# Reading a nanobody interface with a lumazine-binding protein

Target, the lumazine-binding protein from Pseudomonadota: MTKNLKTVPTYDYQDVVATVQKYVDGIRIGSAETCAEAFHEQAVYFGVADGEVSGGGVQTFYDFLRQNGKAPDVVAQIDVLAITPTTAVVRVDLENDSIGADYNDYVTLLKVGGVWKVIAKVYHQFGN

Starting nanobody, numbered sequentially along its chain: EVQLVESGGGLVQAGGSLRLSCVASGITLGNWLQAWYRQPPGNERDWVATISGDGAKYADSVKGRFTVSRDNAKNTLYLQMNSLEPEDTATYYCWDQKYMIWGQGTLVTVSS

Modelled complex:
Amino acid sequence: MTKNLKTVPTYDYQDVVATVQKYVDGIRIGSAETCAEAFHEQAVYFGVADGEVSGGGVQTFYDFLRQNGKAPDVVAQIDVLAITPTTAVVRVDLENDSIGADYNDYVTLLKVGGVWKVIAKVYHQFGN
Amino acid sequence: EVQLVESGGGLVQAGGSLRLSCVASGITLGNWLQAWYRQPPGNERDWVATISGDGAKYADSVKGRFTVSRDNAKNTLYLQMNSLEPEDTATYYCWDQKYMIWGQGTLVTVSS
Repeated sequence: MTKNLKTVPTYDYQDVVATVQKYVDGIRIGSAETCAEAFHEQAVYFGVADGEVSGGGVQTFYDFLRQNGKAPDVVAQIDVLAITPTTAVVRVDLENDSIGADYNDYVTLLKVGGVWKVIAKVYHQFGN
Repeated sequence: EVQLVESGGGLVQAGGSLRLSCVASGITLGNWLQAWYRQPPGNERDWVATISGDGAKYADSVKGRFTVSRDNAKNTLYLQMNSLEPEDTATYYCWDQKYMIWGQGTLVTVSS
């Protein structure tokens, strides 16, 4: 009887994109509060800088936003790479953050209690 | 323990040049990302320039006039400022990405 079911409704794709857009919007205005609407409190972020792993818990990212301010010229492209009923992987290609840096992010999300939140950001910082 | 100290600020006439230094102690600048910011009197801190690896990026307002560089042997970040304008008057700060620390700032005053 069960056949050809759509396991991930369109609105989950839309909600994932909207969640990641809050992250981009928070960068544009330099608002840790706006980014916190997108990130789970346990979220982590990591990248490689000068051959070493750099990053940690999301609070360090919020500290960066508070210290370094807005990025009015930021440009971002958000691409959903994978999605299940409770997980998503999104690529964010981002140019001109508040320190003039460009990135390609892999952002992973969880759906908990009907709400999508970023749980990890793994990024490549260009020029480094 | 970890410290950034700016120097080289001062009073200069419009059209003049200054070179700012940012000496790091307790860390090695290496190829990490460092940036220069400036805070005009009564205004927010604005991004000026970033150095990462061998590359550099600049705010539009300083492009072509300012050059950021790094001397790893001296563990020092530089900002060469040419063709200074009164609008460049500000306290200039260096910042390091690894430790997310600021220097204390150095005042640049450009008189007309």

The structures and binding effects described here are computed predictions, not measurements.

## The CDR1 and CDR2 loops

Binder L33 rests on target I99, and binder G53 grazes target G127 and N128. What do L33R and G53T do together?

Result: The pair is predicted to be very harmful, and no reliable binding pose emerges. A charge beside isoleucine or crowding at the former glycine could be responsible. The starting design remains the reference, the best so far, on which each round builds.

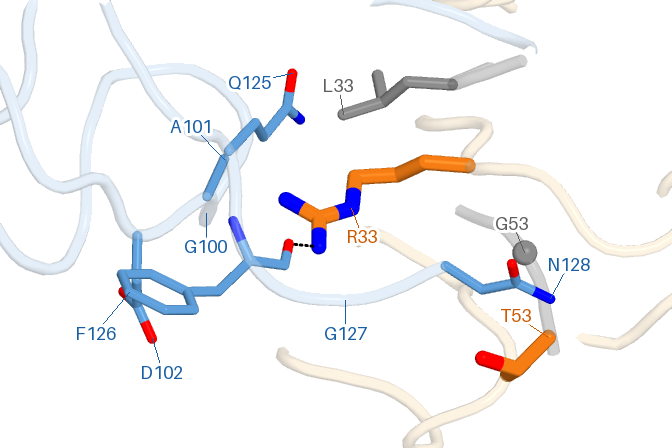
L33R and G53T near target A101, Q125 and G127, with old side chains gray, new ones orange and target residues blue. Only one of the repeated predictions is pictured each time, with dashes for its possible hydrogen bonds; only those that persist from model to model count as bonds in the text.

Binder S52 hydrogen-bonds to the target's G127 backbone. Binder K57 forms a salt bridge with target D102 and hydrogen bonds with N96 and the G100 backbone. How do S52D and K57R fare?

Result: These replacements are predicted to be severely harmful, leaving the pose uncertain. Arginine keeps the charge but may not fit lysine's niche, and aspartate may sit poorly beside backbone oxygens.

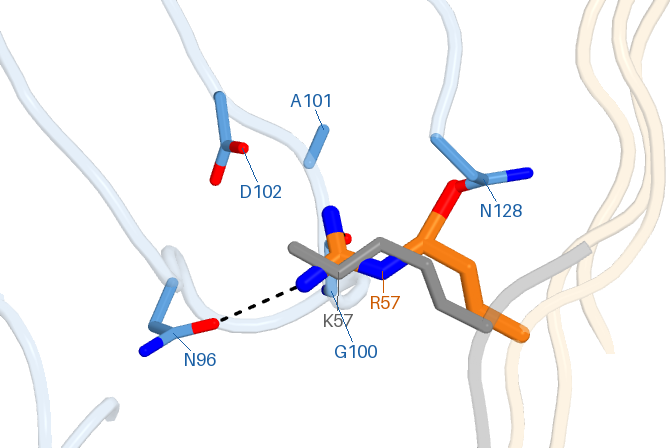
K57R with target N96, G100 and D102.

What if the same two polar contacts get S52G and K57H instead?

Result: Again the change is predicted to be very harmful, with no dependable pose. Glycine has no hydroxyl, and histidine is shorter than lysine and mostly neutral, so both contacts may suffer.

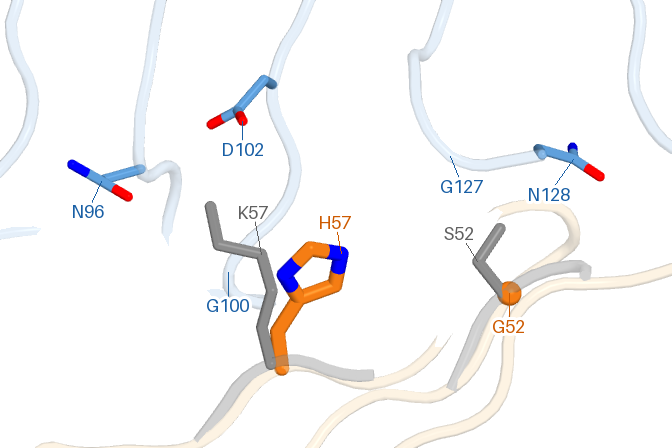
K57H and S52G, laid onto the earlier design's pose, with target N96, D102 and G127.

Binder N31 only brushes target D50 and N128, while binder L33 lies against target I99. What follows from N31D with L33P?

Result: The combination is predicted to be highly harmful, and the binder cannot be placed with confidence. Proline may distort the backbone as well as remove leucine's packing.

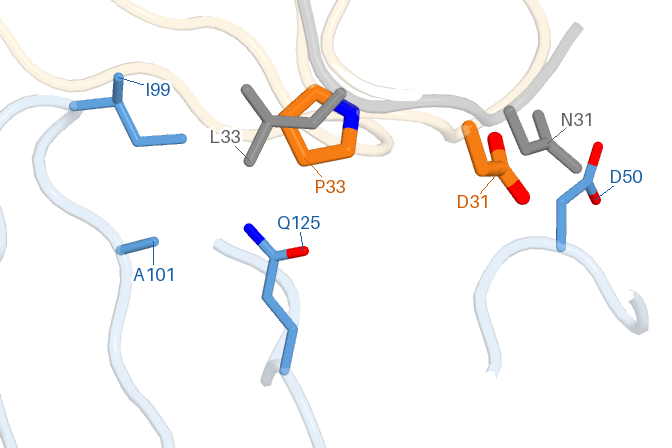
L33P and N31D with target D50 and I99.

At those same sites, what happens when N31D comes with L33F?

Result: This pair is predicted to be helpful and becomes the reference. Binder F33 spans target I99, A101, Q125, G127 and N128, and binder G53 and D54 gain contacts with target G127. Binder D31 has no lasting partner. Only position 33 differs from the previous round, which suggests that the ring's broad packing drives the gain.

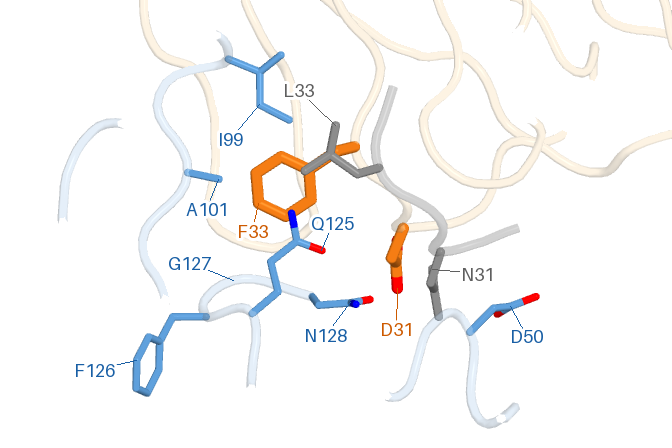
L33F and N31D with target D50, I99, A101 and Q125.

## CDR3 and its surroundings

Binder W95 lies against target F64, N68 and I99, and binder M100 against target D63 and F64. What comes of W95L with M100I?

Result: Although both stay hydrophobic, the replacements are predicted to be very harmful and yield no trustworthy pose. Leucine probably cannot cover tryptophan's footprint, though the branched isoleucine may also contribute.

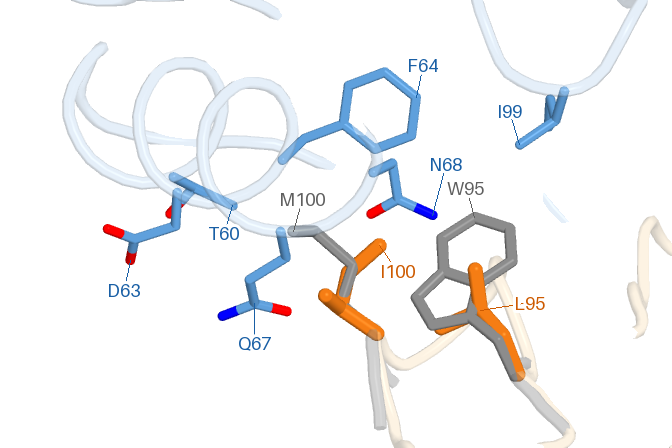
M100I and W95L, laid onto the earlier design's pose, with target F64, N68 and I99.

Binder G53 now shares a backbone hydrogen bond with target G127. What about G53S, together with W95Y at the tryptophan just discussed?

Result: This round is predicted to be harmful. Binder S53 still bonds to the target's G127 backbone, but binder Y95 reaches only target N68 and I99, missing F64. Binder Y37 also loses its bond to the target's N68 backbone. Despite a few contacts gained elsewhere, the smaller ring seems to leave too much uncovered.

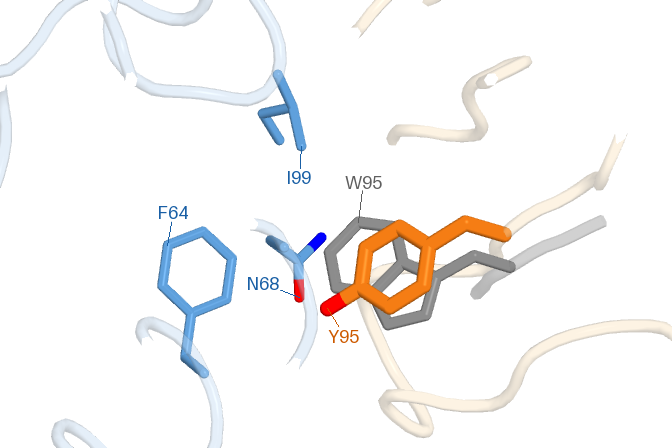
W95Y with target F64, N68 and I99.

Binder D31 makes no regular contact, and binder Q97 hydrogen-bonds to target Q125. What is the effect of D31T with Q97N?

Result: The pair is predicted to be harmless, without a gain, so the reference stands. Binder T31 remains unengaged and binder N97 keeps the bond, so a shorter amide apparently suffices.

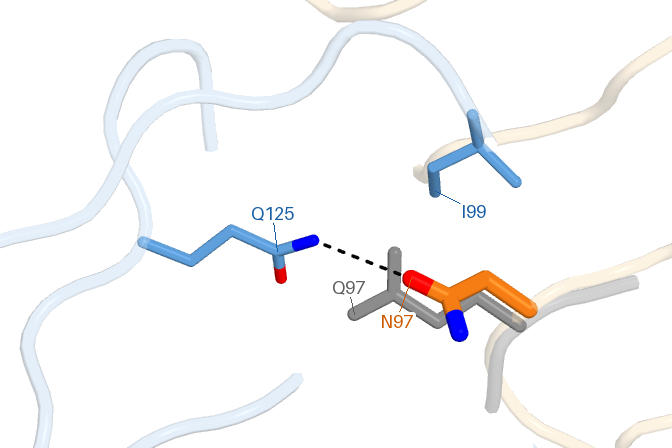
Q97N with target I99 and Q125.

## Around target D50 and the C-terminal tail

Binder G30 has no consistent partner, and binder S52 now just skims target G127. How does the design respond to G30S and S52T?

Result: Together they are predicted to be helpful, and both enter the reference. Binder S30 hydrogen-bonds to target D50, and binder T52 meets target N128. Binder W32 and K98 gain packing, while a few contacts go, including binder G53's backbone bond. Either small hydroxyl side chain may supply the gain by reaching the target without crowding it.

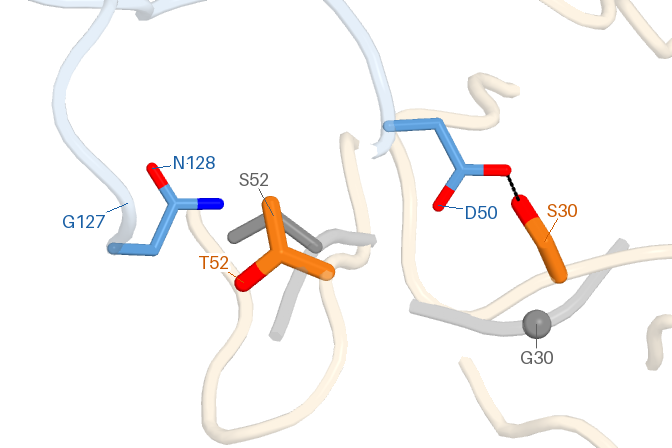
S52T and G30S with target D50, G127 and N128.

Binder F33 covers target I99, A101 and Q125, while binder A56 hardly reaches target N128. Where do F33Y and A56L lead?

Result: They are predicted to be harmful. Binder Y33 keeps the packing and adds a hydrogen bond to the target's F126 backbone, and binder L56 makes no stable contact. These contacts do not explain the loss, though burying a hydroxyl can cost more than its bond repays.

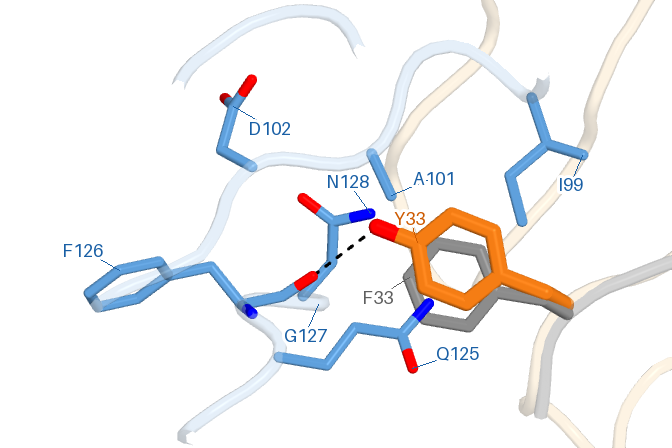
F33Y with target I99, A101, Q125 and F126.

With the same ring in place and binder T52 against target N128, what would F33L and T52R do?

Result: This change is predicted to be very harmful. Binder L33 touches only target I99. Binder R52 bonds to and packs against target Q125, which binder W32 no longer reaches. The new polar contacts probably cannot make up for the lost aromatic packing.

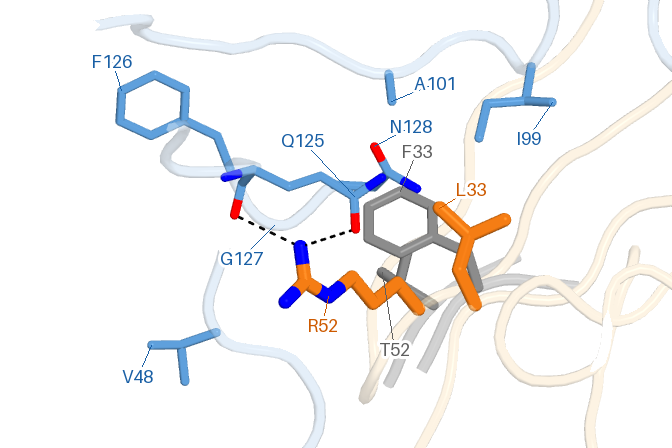
F33L and T52R with target I99, Q125 and N128.

Binder S30 bonds to target D50, and binder W32 leans on target A49, D50 and Q125. What should we expect from S30G with W32K?

Result: The replacements are predicted to be strongly harmful. Binder K32 forms a salt bridge with target D50 but misses A49 and Q125. The serine's bond disappears, and binder F33 loses target I99. One charge pair seems a poor trade for all this.

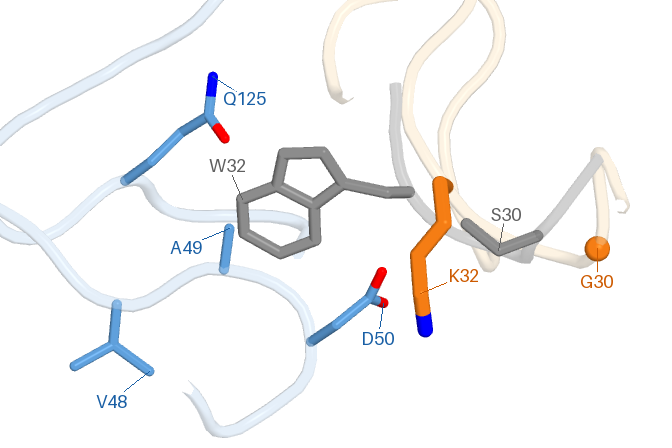
W32K and S30G with target A49, D50 and Q125.

## From the rim to the aromatic patch

Binder G55 lightly touches target N128, and binder M100 rests on target F64. Do G55S and M100L shift the balance?

Result: They are predicted to be harmless, with no advantage, and are not kept. Binder S55 packs against target N128, while binder L100 only grazes target T60. These contacts may be minor, or the gain and loss may cancel.

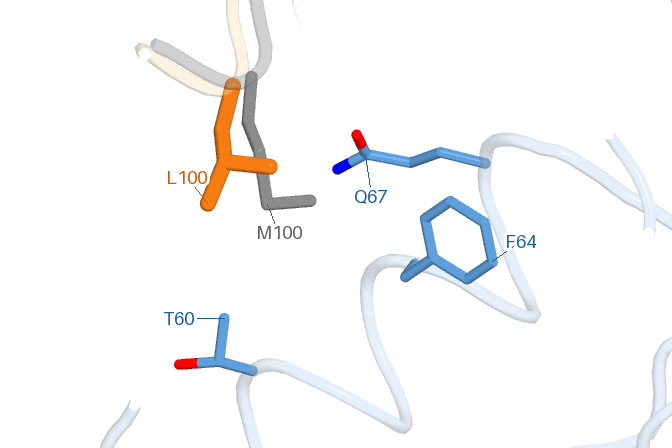
M100L with target T60, F64 and Q67.

Return to binder W32, on target A49, D50 and Q125, and binder G55, near target N128. How do W32R and G55L compare with the reference?

Result: The pair is predicted to be harmful. Binder R32 makes a salt bridge with target D50 and touches N128, but binder S30 and K98 each lose a contact with that aspartate. Binder L55 finds no steady partner. As with lysine, charge seems not to substitute for a broad ring.

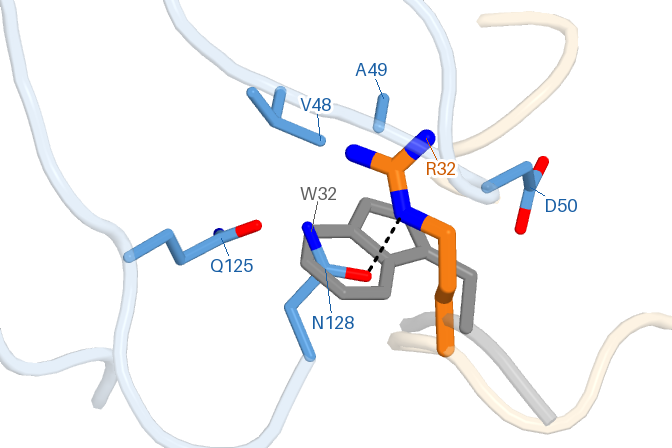
W32R with target A49, D50 and N128.

Binder K98 packs against target D50 and forms a salt bridge with it. What happens with K98N, plus G55N at the glycine near target N128?

Result: This round is predicted to be harmless, leaving the reference unchanged. Binder N98 keeps the packing and hydrogen-bonds to target D50, while binder N55 brushes target G127. A neutral donor appears able to stand in for the charge.

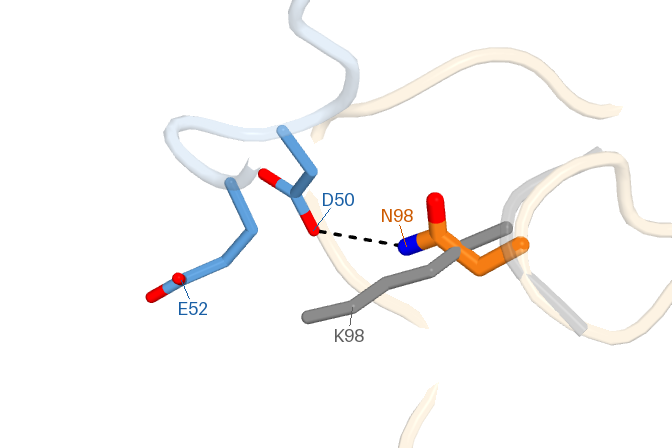
K98N with target D50 and E52.

Binder F33 still covers target I99, A101 and Q125, and binder T52 meets target N128. What if the ring changes places, through F33I and T52Y?

Result: The exchange is predicted to be very harmful. Binder I33 retains only target Q125. Binder Y52 bonds to the target's G100 backbone and contacts A101 and G127, while binder D31 comes close to the like-charged target D50. Lost packing on target I99 and that repulsion may outweigh the additions.

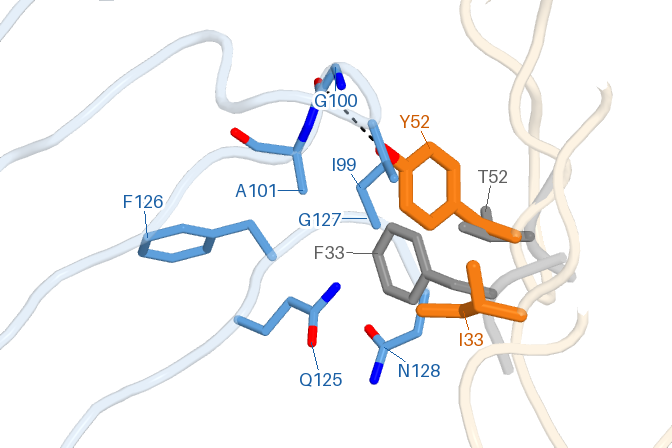
T52Y and F33I with target I99, G100, A101 and Q125.

## What the target wants

The best design carries G30S, N31D, L33F and S52T: EVQLVESGGGLVQAGGSLRLSCVASGITLSDWFQAWYRQPPGNERDWVATITGDGAKYADSVKGRFTVSRDNAKNTLYLQMNSLEPEDTATYYCWDQKYMIWGQGTLVTVSS

It is predicted to be far better than the start, with moderate confidence in the modelled interface.

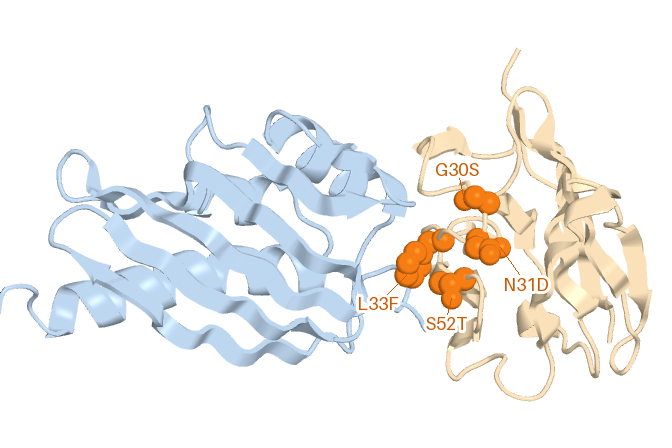
The whole final complex, with the target pale blue, the binder pale orange and side chains that differ from the start as orange spheres.

Because replacements come in pairs, preferences at single positions are inferences. The predictions favor three broad aromatic side chains on the binder: W32 over target A49, D50 and Q125; F33 over target I99, A101 and Q125; and W95 over target F64, N68 and I99. Binder framework residues Y37, W47 and W102 add contacts but are never varied.

Around the rings, the predictions favor small hydroxyl residues at binder positions 30 and 52, facing target D50 and N128, and lysine at binder position 57, facing target D102. Binder positions 31, 55, 97, 98 and 100 appear to tolerate modest changes.

They disfavor shrinking the aromatic side chains, trading them for positive charges, placing proline at binder position 33, or putting bulky or charged residues at binder position 52. In these models, an added hydrogen bond or salt bridge does not rescue a design that gives up one of those three rings.